The target is a bacterial HPt domain-containing protein.

Target sequence: MTVDQLQKHIDKIEASYEFFLAYAAQGVTGDREPNGELMGFLEATEEALVFLDEDLEVVMESLESSSEFLALADVVRQDAHKTRAAVTLVKVQPAISSQLIDNLNASIHFRALLTDLFLLDEAMKTSIKEETV

Starting binder sequence: SSKRLAEIAKELLKALQEFKKSADKDEQEAIDEAIEELEELLKRVANNPVDDSRDTRRSYIKFLMRAWPFIRRIRRDNESQ

Backbone model:
Amino acid sequence: MTVDQLQKHIDKIEASYEFFLAYAAQGVTGDREPNGELMGFLEATEEALVFLDEDLEVVMESLESSSEFLALADVVRQDAHKTRAAVTLVKVQPAISSQLIDNLNASIHFRALLTDLFLLDEAMKTSIKEETV
Amino acid sequence: SSKRLAEIAKELLKALQEFKKSADKDEQEAIDEAIEELEELLKRVANNPVDDSRDTRRSYIKFLMRAWPFIRRIRRDNESQ
């Protein structure tokens, strides 16, 4: 698992959140089968959250990260674990309304995850750039 | 995706301007700040409509997370729940 793979998971989460915001704006009532595109983004998000919850520590240790990076990575892991519960609940609903996705988007854990990921990714980019220059 | 976000942002701008008409003075100031940020994002997208840069996407996400409470309230009221 490389830094590039971590960044791809981060990008998946961000792209999914963009889609979820657009989906919430559409006003879907949830009286029919879930949109296949929506389910694709929910599955990609869950996959990325599993990676953050279960694998991020190993990646950060392999980078010889400082204790400060490891501490932030643990915060990200905890946010991912909590967000994973919400995403899984939404995925298993028989119908998924725009209101349900709006509530997922408002999740304090999901929003905390995004802001922590922005910080972690930017800090890693700076550290890696310094090493490879 | 920048085109989709620009469409969402235009709808958000309309909603914020409408909400401002009934908001109190403190809310109006917060709404004005959000409008300024959204207009800057829209200007950036208008100048480069295929811009999918990480910085642009993150700017949209950060703005939307700050503005979303207002958007949720407006949508709920307009849908006559």
């Amino acid at each position: 698992m490389t830094v590039d793979q971590l960044q791809k998971h981060i990008d998946k989460i961000e792209a999914s959140y963009e889609f979820f915001l657009a989906y919430a704006a559409q006003g879907v009532t949830g009286d029919r089968e879930p949109n296949g595109e929506l389910m694709g983004f929910l599955e990609a998000t869950e996959e990325a959250l599993v990676f953050l919850d279960e694998d991020l520590e190993v990646v950060m240790e392999s980078l010889e990260s400082s204790s400060e990076f490891l501490a932030l990575a643990d915060v990200v892991r905890q946010d991912a674990h909590k967000t994973r519960a919400a995403v899984t609940l939404v995925k298993v609903q028989p119908a998924i309304s725009s209101q349900l996705i709006d509530n997922l988007n408002a999740s304090i854990h999901f929003r905390a995850l995004l802001t922590d990921l922005f910080l972690l990714d930017e800090a890693m980019k700076t550290s890696i750039k310094e090493e490879t220059v | 995706s920048s085109k989709r976000l620009a469409e969402i942002a235009k709808e958000l701008l309309k909603a914020l301007q409408e909400f401002k008409k009934s908001a109190d003075k403190d809310e109006q100031e917060a709404i004005d700040e959000a409008i300024e940020e959204l207009e800057e994002l829209l200007k950036r997208v208008a100048n480069n409509p295929v811009d999918d840069s990480r910085d642009t996407r993150r700017s949209y996400i950060k703005f939307l997370m700050r503005a979303w409470p207002f958007i949720r309230r407006i949508r709920r009221d307009n849908e006559s729940q």

All structures and binding outcomes here are computed predictions rather than measurements.

## Round 1: positions 68 and 78

Swapping W to S at position 68 and N to I at position 78, both in binder helix 3, leaves the ranking about the same. Neither design can be placed reliably on the target, so there are no contacts to compare. The starting design remains the template, the running best on which each round builds.

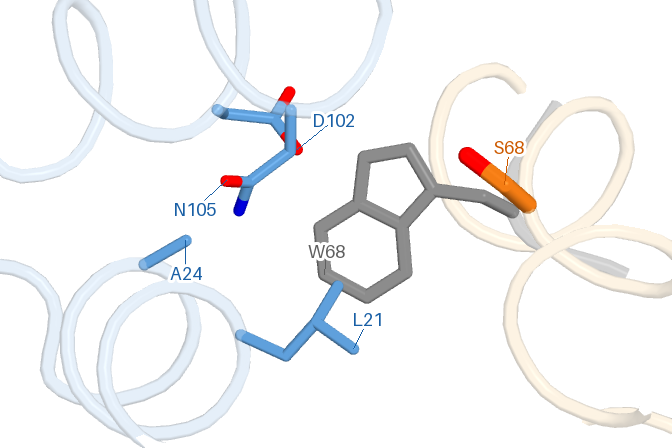
W to S at position 68 near target L21, A24 and D102, with the old side chain gray, the new one orange and target residues blue. Dashes in these pictures mark polar contacts in a single prediction; the text follows the consensus of the predictions, so the two can differ.

## Round 2: position 15

With A to N at position 15, in helix 1, predicted affinity is essentially unchanged. The binder's placement is still uncertain, and the swap is dropped.

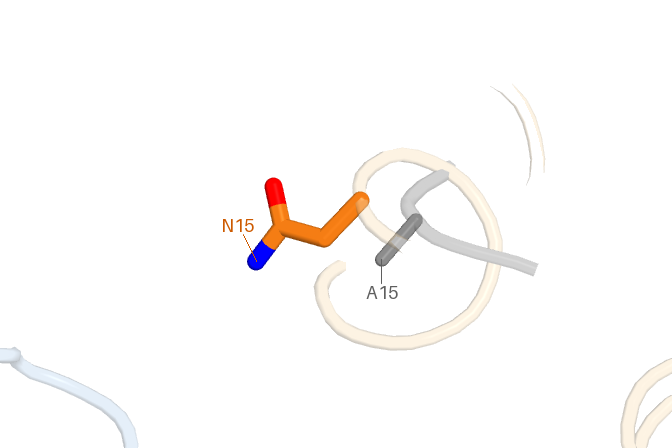
A to N at position 15, with no target residue near enough to draw.

## Round 3: positions 2, 11, 17 and 61

This round combines S to R at position 2, E to L at 11, Q to R at 17 and I to L at 61, and ranks better. A defined binding mode emerges, with binder L11 against target A25 and binder L61 against target E14. Neither new arginine makes a lasting contact, so the leucines are the likelier contributors, although no swap is tested alone. All four enter the template.

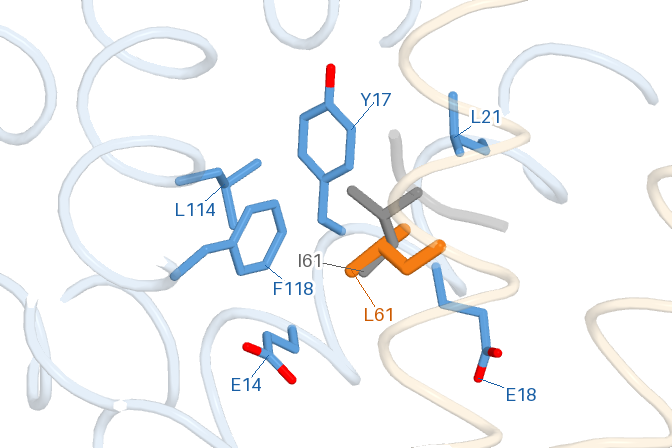
I to L at position 61 among target E14, Y17, E18 and F118.

## Round 4: position 69

P to L at position 69 is predicted to improve binding and is kept. The proline only grazes target R111, whereas leucine packs against it. Leucine probably offers both more nonpolar surface and a more regular helix 3, since proline cannot donate a backbone hydrogen bond. Contacts shift elsewhere too: binder E7 gains a hydrogen bond to target Q26, while the backbone of binder M65 loses one to target R111.

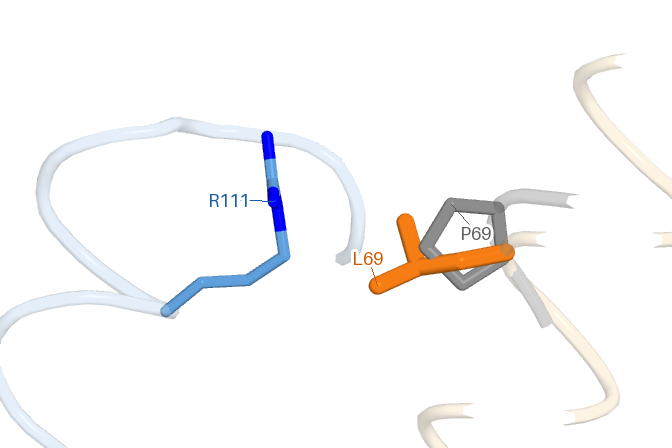
P to L at position 69 beside target R111.

## Round 5: positions 5, 8, 61 and 72

After L to F at position 5, I to M at 8, L to M at 61 and R to K at 72, predicted affinity is far lower. In the template, binder L5 and I8 together cover target E18, L21 and A22, and binder L61 meets target E14. Binder R72 forms a salt bridge with target D102 and a hydrogen bond with target N103.

The variant has no reliable placement and is discarded. Each swap preserves broad chemical class, which suggests that shape matters, but the loss cannot be assigned to one position.

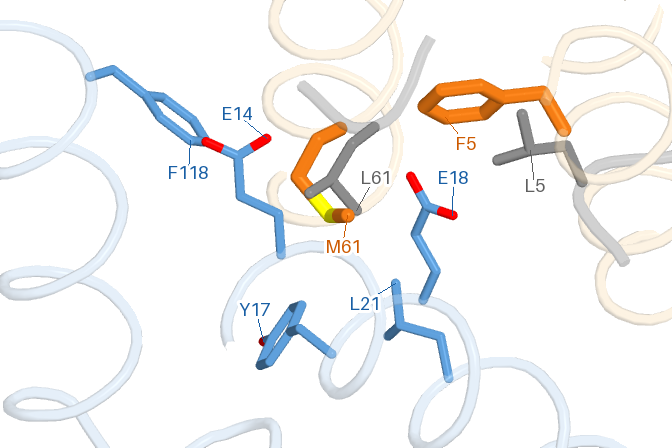
L to M at position 61 and L to F at position 5, with target E14, Y17 and E18.

## Round 6: positions 1, 4, 54 and 61

The swaps are S to D at position 1, R to Q at 4, R to G at 54 and L to R at 61. The design ranks far worse and no longer docks convincingly. Template residues S1, R4 and R54 all engage target acids: the serine hydrogen-bonds to E18, the first arginine pairs with E37, and the second with D11 and D121. Losing this complementarity could explain the result, as could a helix-loosening glycine or a charge at the packed position 61. The template stands.

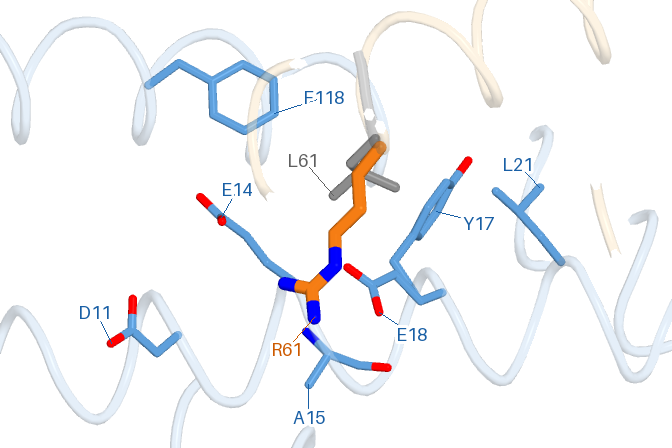
L to R at position 61, laid onto the earlier design's pose, near target E14, Y17 and F118.

## Round 7: position 55

D to S at position 55 gives what is expected to be a stronger binder. The aspartate, in helix 3, forms a salt bridge with target K125 but also lies near the like-charged target E122. Serine makes no persistent contact at this stage, so relief of repulsion plausibly outweighs the lost bridge. The swap is carried forward.

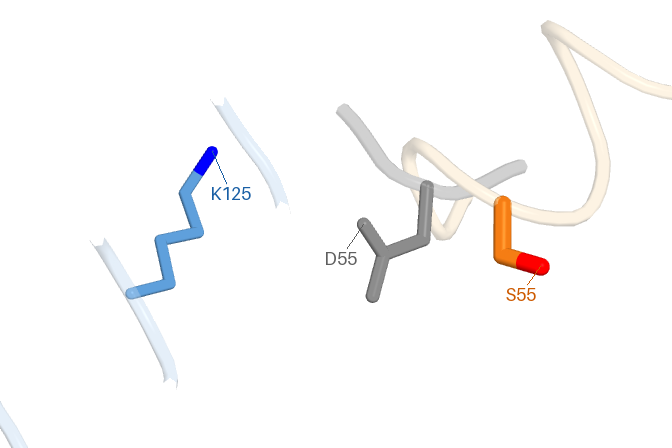
D to S at position 55 beside target K125.

## Round 8: position 58

With R to H at position 58, the modelled interface deteriorates. Arginine reaches from helix 3 to form salt bridges with target E14 and D121, despite the nearby positive charge of target K125. Histidine still packs against target F118 and hydrogen-bonds to target E14, but being shorter and mostly neutral, it probably cannot make up for those bridges. The template keeps R58.

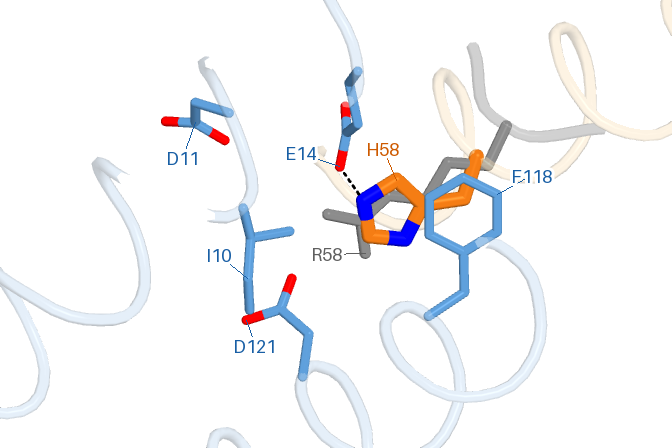
R to H at position 58 among target E14, F118 and D121.

## Round 9: positions 5, 7, 12 and 58

Together, L to Q at position 5, E to Q at 7, L to F at 12 and R to H at 58 rank better and become the template. Binder Q5 adds a hydrogen bond to target E18, and binder F12 rests on target A25, which leucine only brushes. Binder position 7 loses its hydrogen bond to target Q26. Binder H58 now hydrogen-bonds to target D121 as well as E14, and binder R57 gains a salt bridge with target D11.

Since histidine alone ranks worse, the helix 1 swaps apparently offset its cost or change its setting. Their separate shares are unknown.

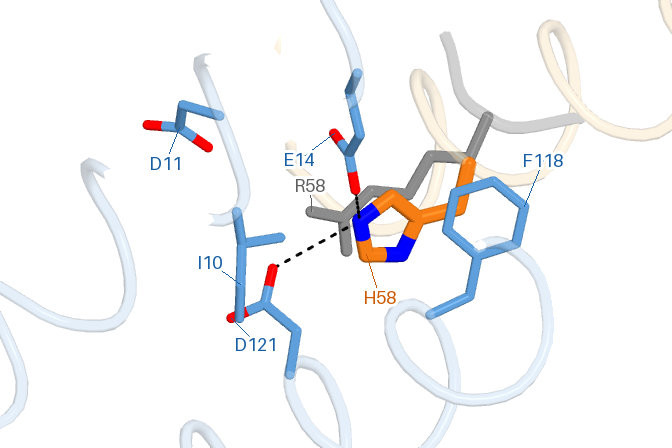
R to H at position 58 with target D11, E14, F118 and D121.

## Round 10: positions 66 and 68

Predicted affinity is higher with R to E at position 66 and W to S at 68, and both are kept. The contacts do not readily explain this. Position 66 has no stable target partner before or after, and serine gives up tryptophan's packing against target L21, A24, A25 and D102. Binder H58 does gain a hydrogen bond to target E122. The same serine appears in round 1 without a gain, but with a different companion swap and no defined interface.

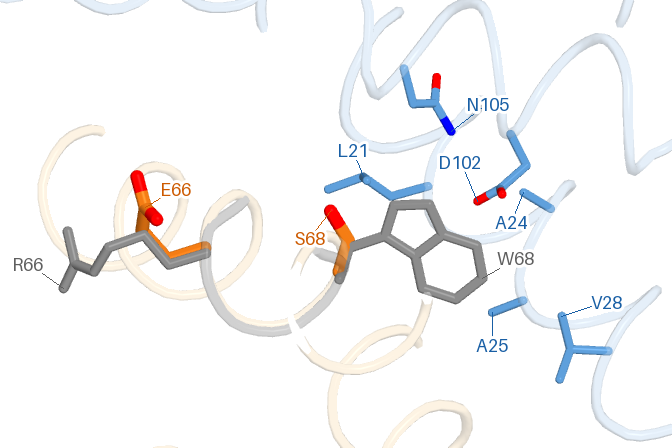
W to S at position 68 and R to E at position 66, with target L21, A25 and D102.

## Round 11: positions 15 and 62

A to N at position 15 comes with K to L at 62, and the modelled interface improves. Lysine lies against target F118, while leucine extends across target L114, T115 and F118, a largely nonpolar patch suited to an uncharged side chain. Position 15 stays at the fringe, making leucine the likelier cause, though it is not isolated. Both swaps join the template, even though binder H58 loses its hydrogen bonds to the target.

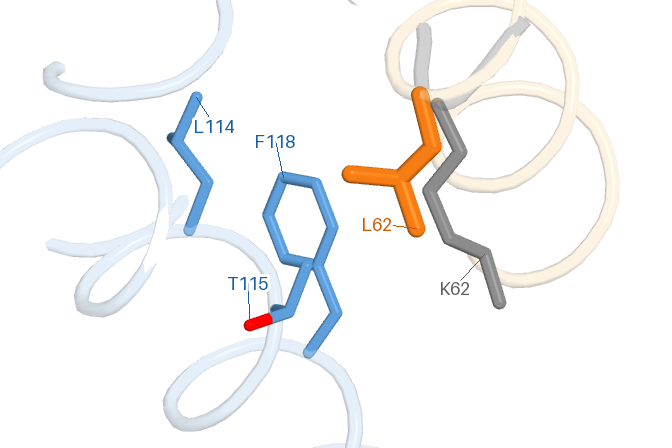
K to L at position 62 against target L114, T115 and F118.

## Round 12: position 64

L to R at position 64 is predicted to impair binding severely. Leucine has only a glancing contact with target L21, yet the variant loses any dependable placement. Direct contacts explain little here; a long, charged side chain may disturb the binder's own helix packing or sit poorly beside that nonpolar target residue. L64 stays.

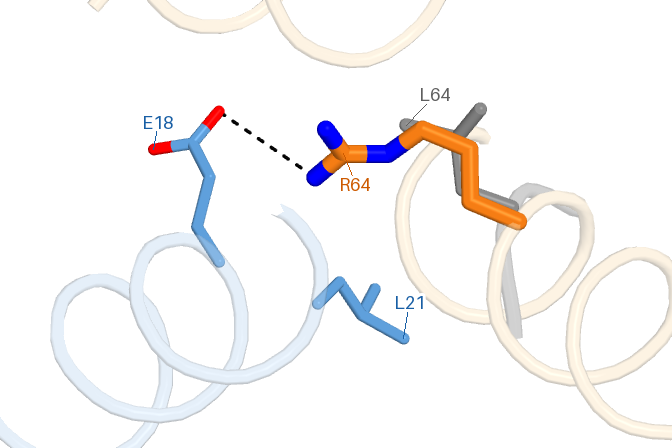
L to R at position 64 near target E18 and L21.

## Round 13: positions 65 and 75

With M to D at position 65 and R to Q at 75, the design is expected to be a much weaker binder. Methionine packs against target Y17 and R111. Aspartate keeps these neighbours, adding a hydrogen bond to the tyrosine and a salt bridge to the arginine, but these may not repay the cost of stripping water from its charge. Binder Q75 also forfeits the salt bridge to target D102, so either swap could be responsible. Neither is kept.

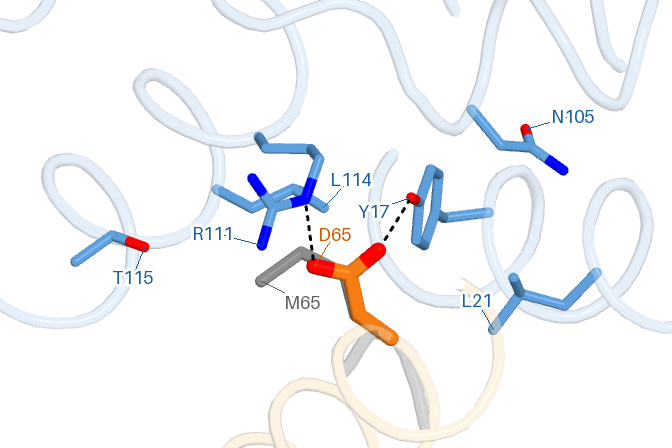
M to D at position 65 among target Y17, R111 and L114.

## Round 14: positions 7 and 75

Q to E at position 7 and R to K at 75 leave predicted affinity about level. Binder position 7 remains marginal, and lysine trades the salt bridge with target D102 for a hydrogen bond to target Q99. That bridge therefore seems replaceable, hinting that position 65 matters more in round 13. The template is unchanged.

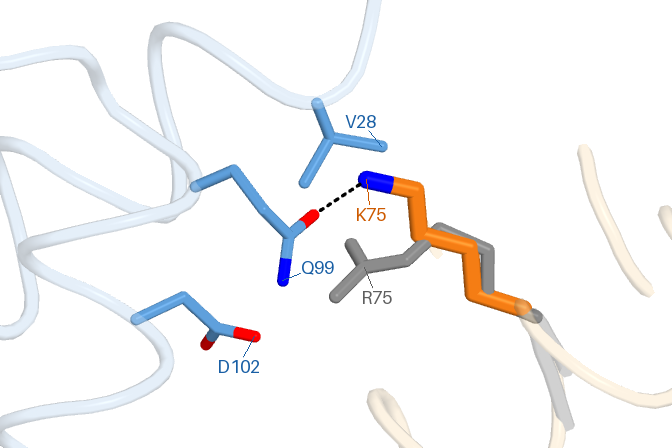
R to K at position 75 near target Q99 and D102.

## Round 15: positions 1, 4, 57 and 72

Combining S to R at position 1, R to N at 4, R to E at 57 and R to N at 72 ranks far worse. Binder R1 gains salt bridges with target E14 and E18, but binder N4 scarcely reaches the latter. At position 57, attraction to target D11 and E14 gives way to a like charge beside E14. Binder N72 hydrogen-bonds to target D102 but loses the salt bridge and the contacts with target N103 and A106. These losses presumably outweigh the gain, and all four swaps are dropped.

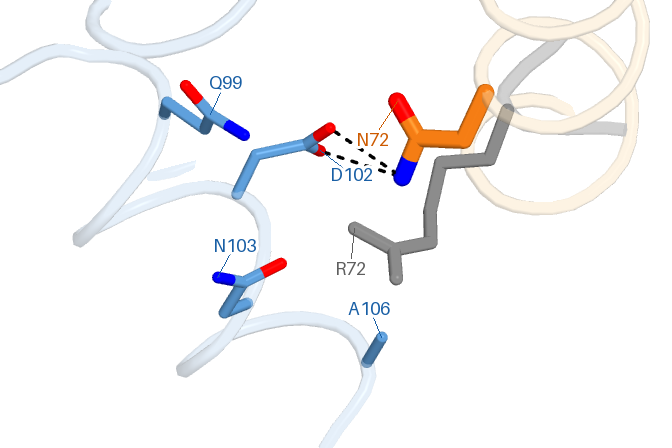
R to N at position 72 near target D102, N103 and A106.

## Round 16: position 7

Q to N at position 7 ranks about the same and is not adopted. Both amides only skim target A22, consistent with a tolerant edge position. Binder R4 gains a salt bridge with target E18 without evident benefit.

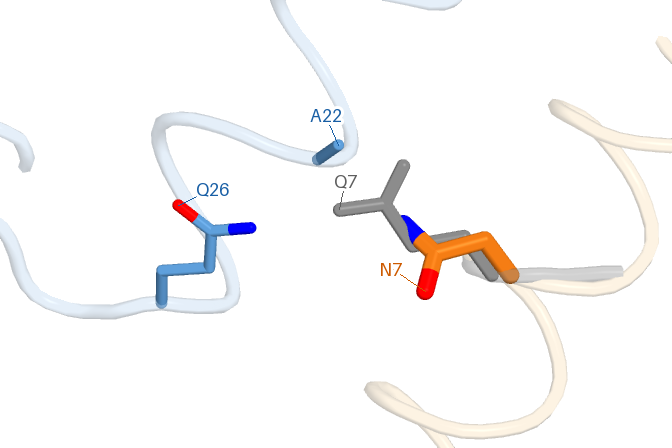
Q to N at position 7 beside target A22 and Q26.

## What the target wants

The best design is the template from round 11, which carries the swaps of rounds 3, 4, 7, 9, 10 and 11. It ranks far better than the start, and its interface is predicted with confidence.

Final binder sequence: SRKRQAQIAKLFLKNLREFKKSADKDEQEAIDEAIEELEELLKRVANNPVDDSRSTRHSYLLFLMEASLFIRRIRRDNESQ

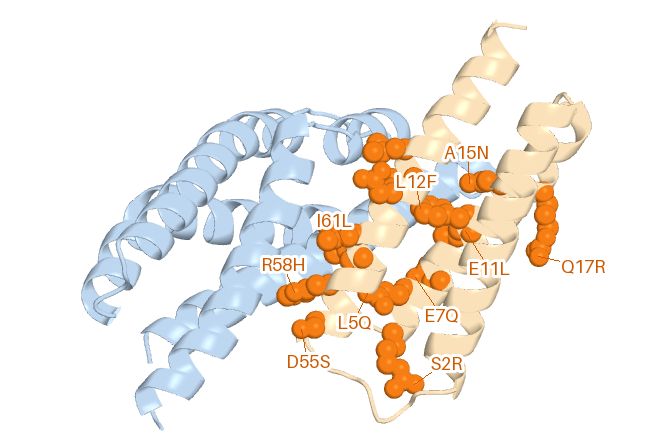
The final complex, with the target pale blue, the binder pale orange and side chains that differ from the start as orange spheres.

The predictions favor a nonpolar centre on two binder helices. On helix 3, L61, L62, M65 and L69 cover the target surface around Y17, A106, R111, L114 and F118. On helix 1, I8, L11 and F12 cover target L21, A22 and A25.

Around this centre, they favor positive or polar partners for the target's acids: binder R54 and R57 for target D11, E14 and D121, binder R72 for target D102, and binder S1, R4 and Q5 for target E18. Serine is preferred to aspartate at position 55, where it ends up hydrogen-bonded to target E122. Histidine at 58 is favored only alongside other swaps. Positions 7 and 75 appear to tolerate similar residues, and 68 need not be bulky.

The predictions argue against introducing charge at binder positions 61, 64 or 65, placing acids opposite target acids, and stripping the arginines that face them. Of the large predicted losses, only the one at position 64 is traced to a single swap.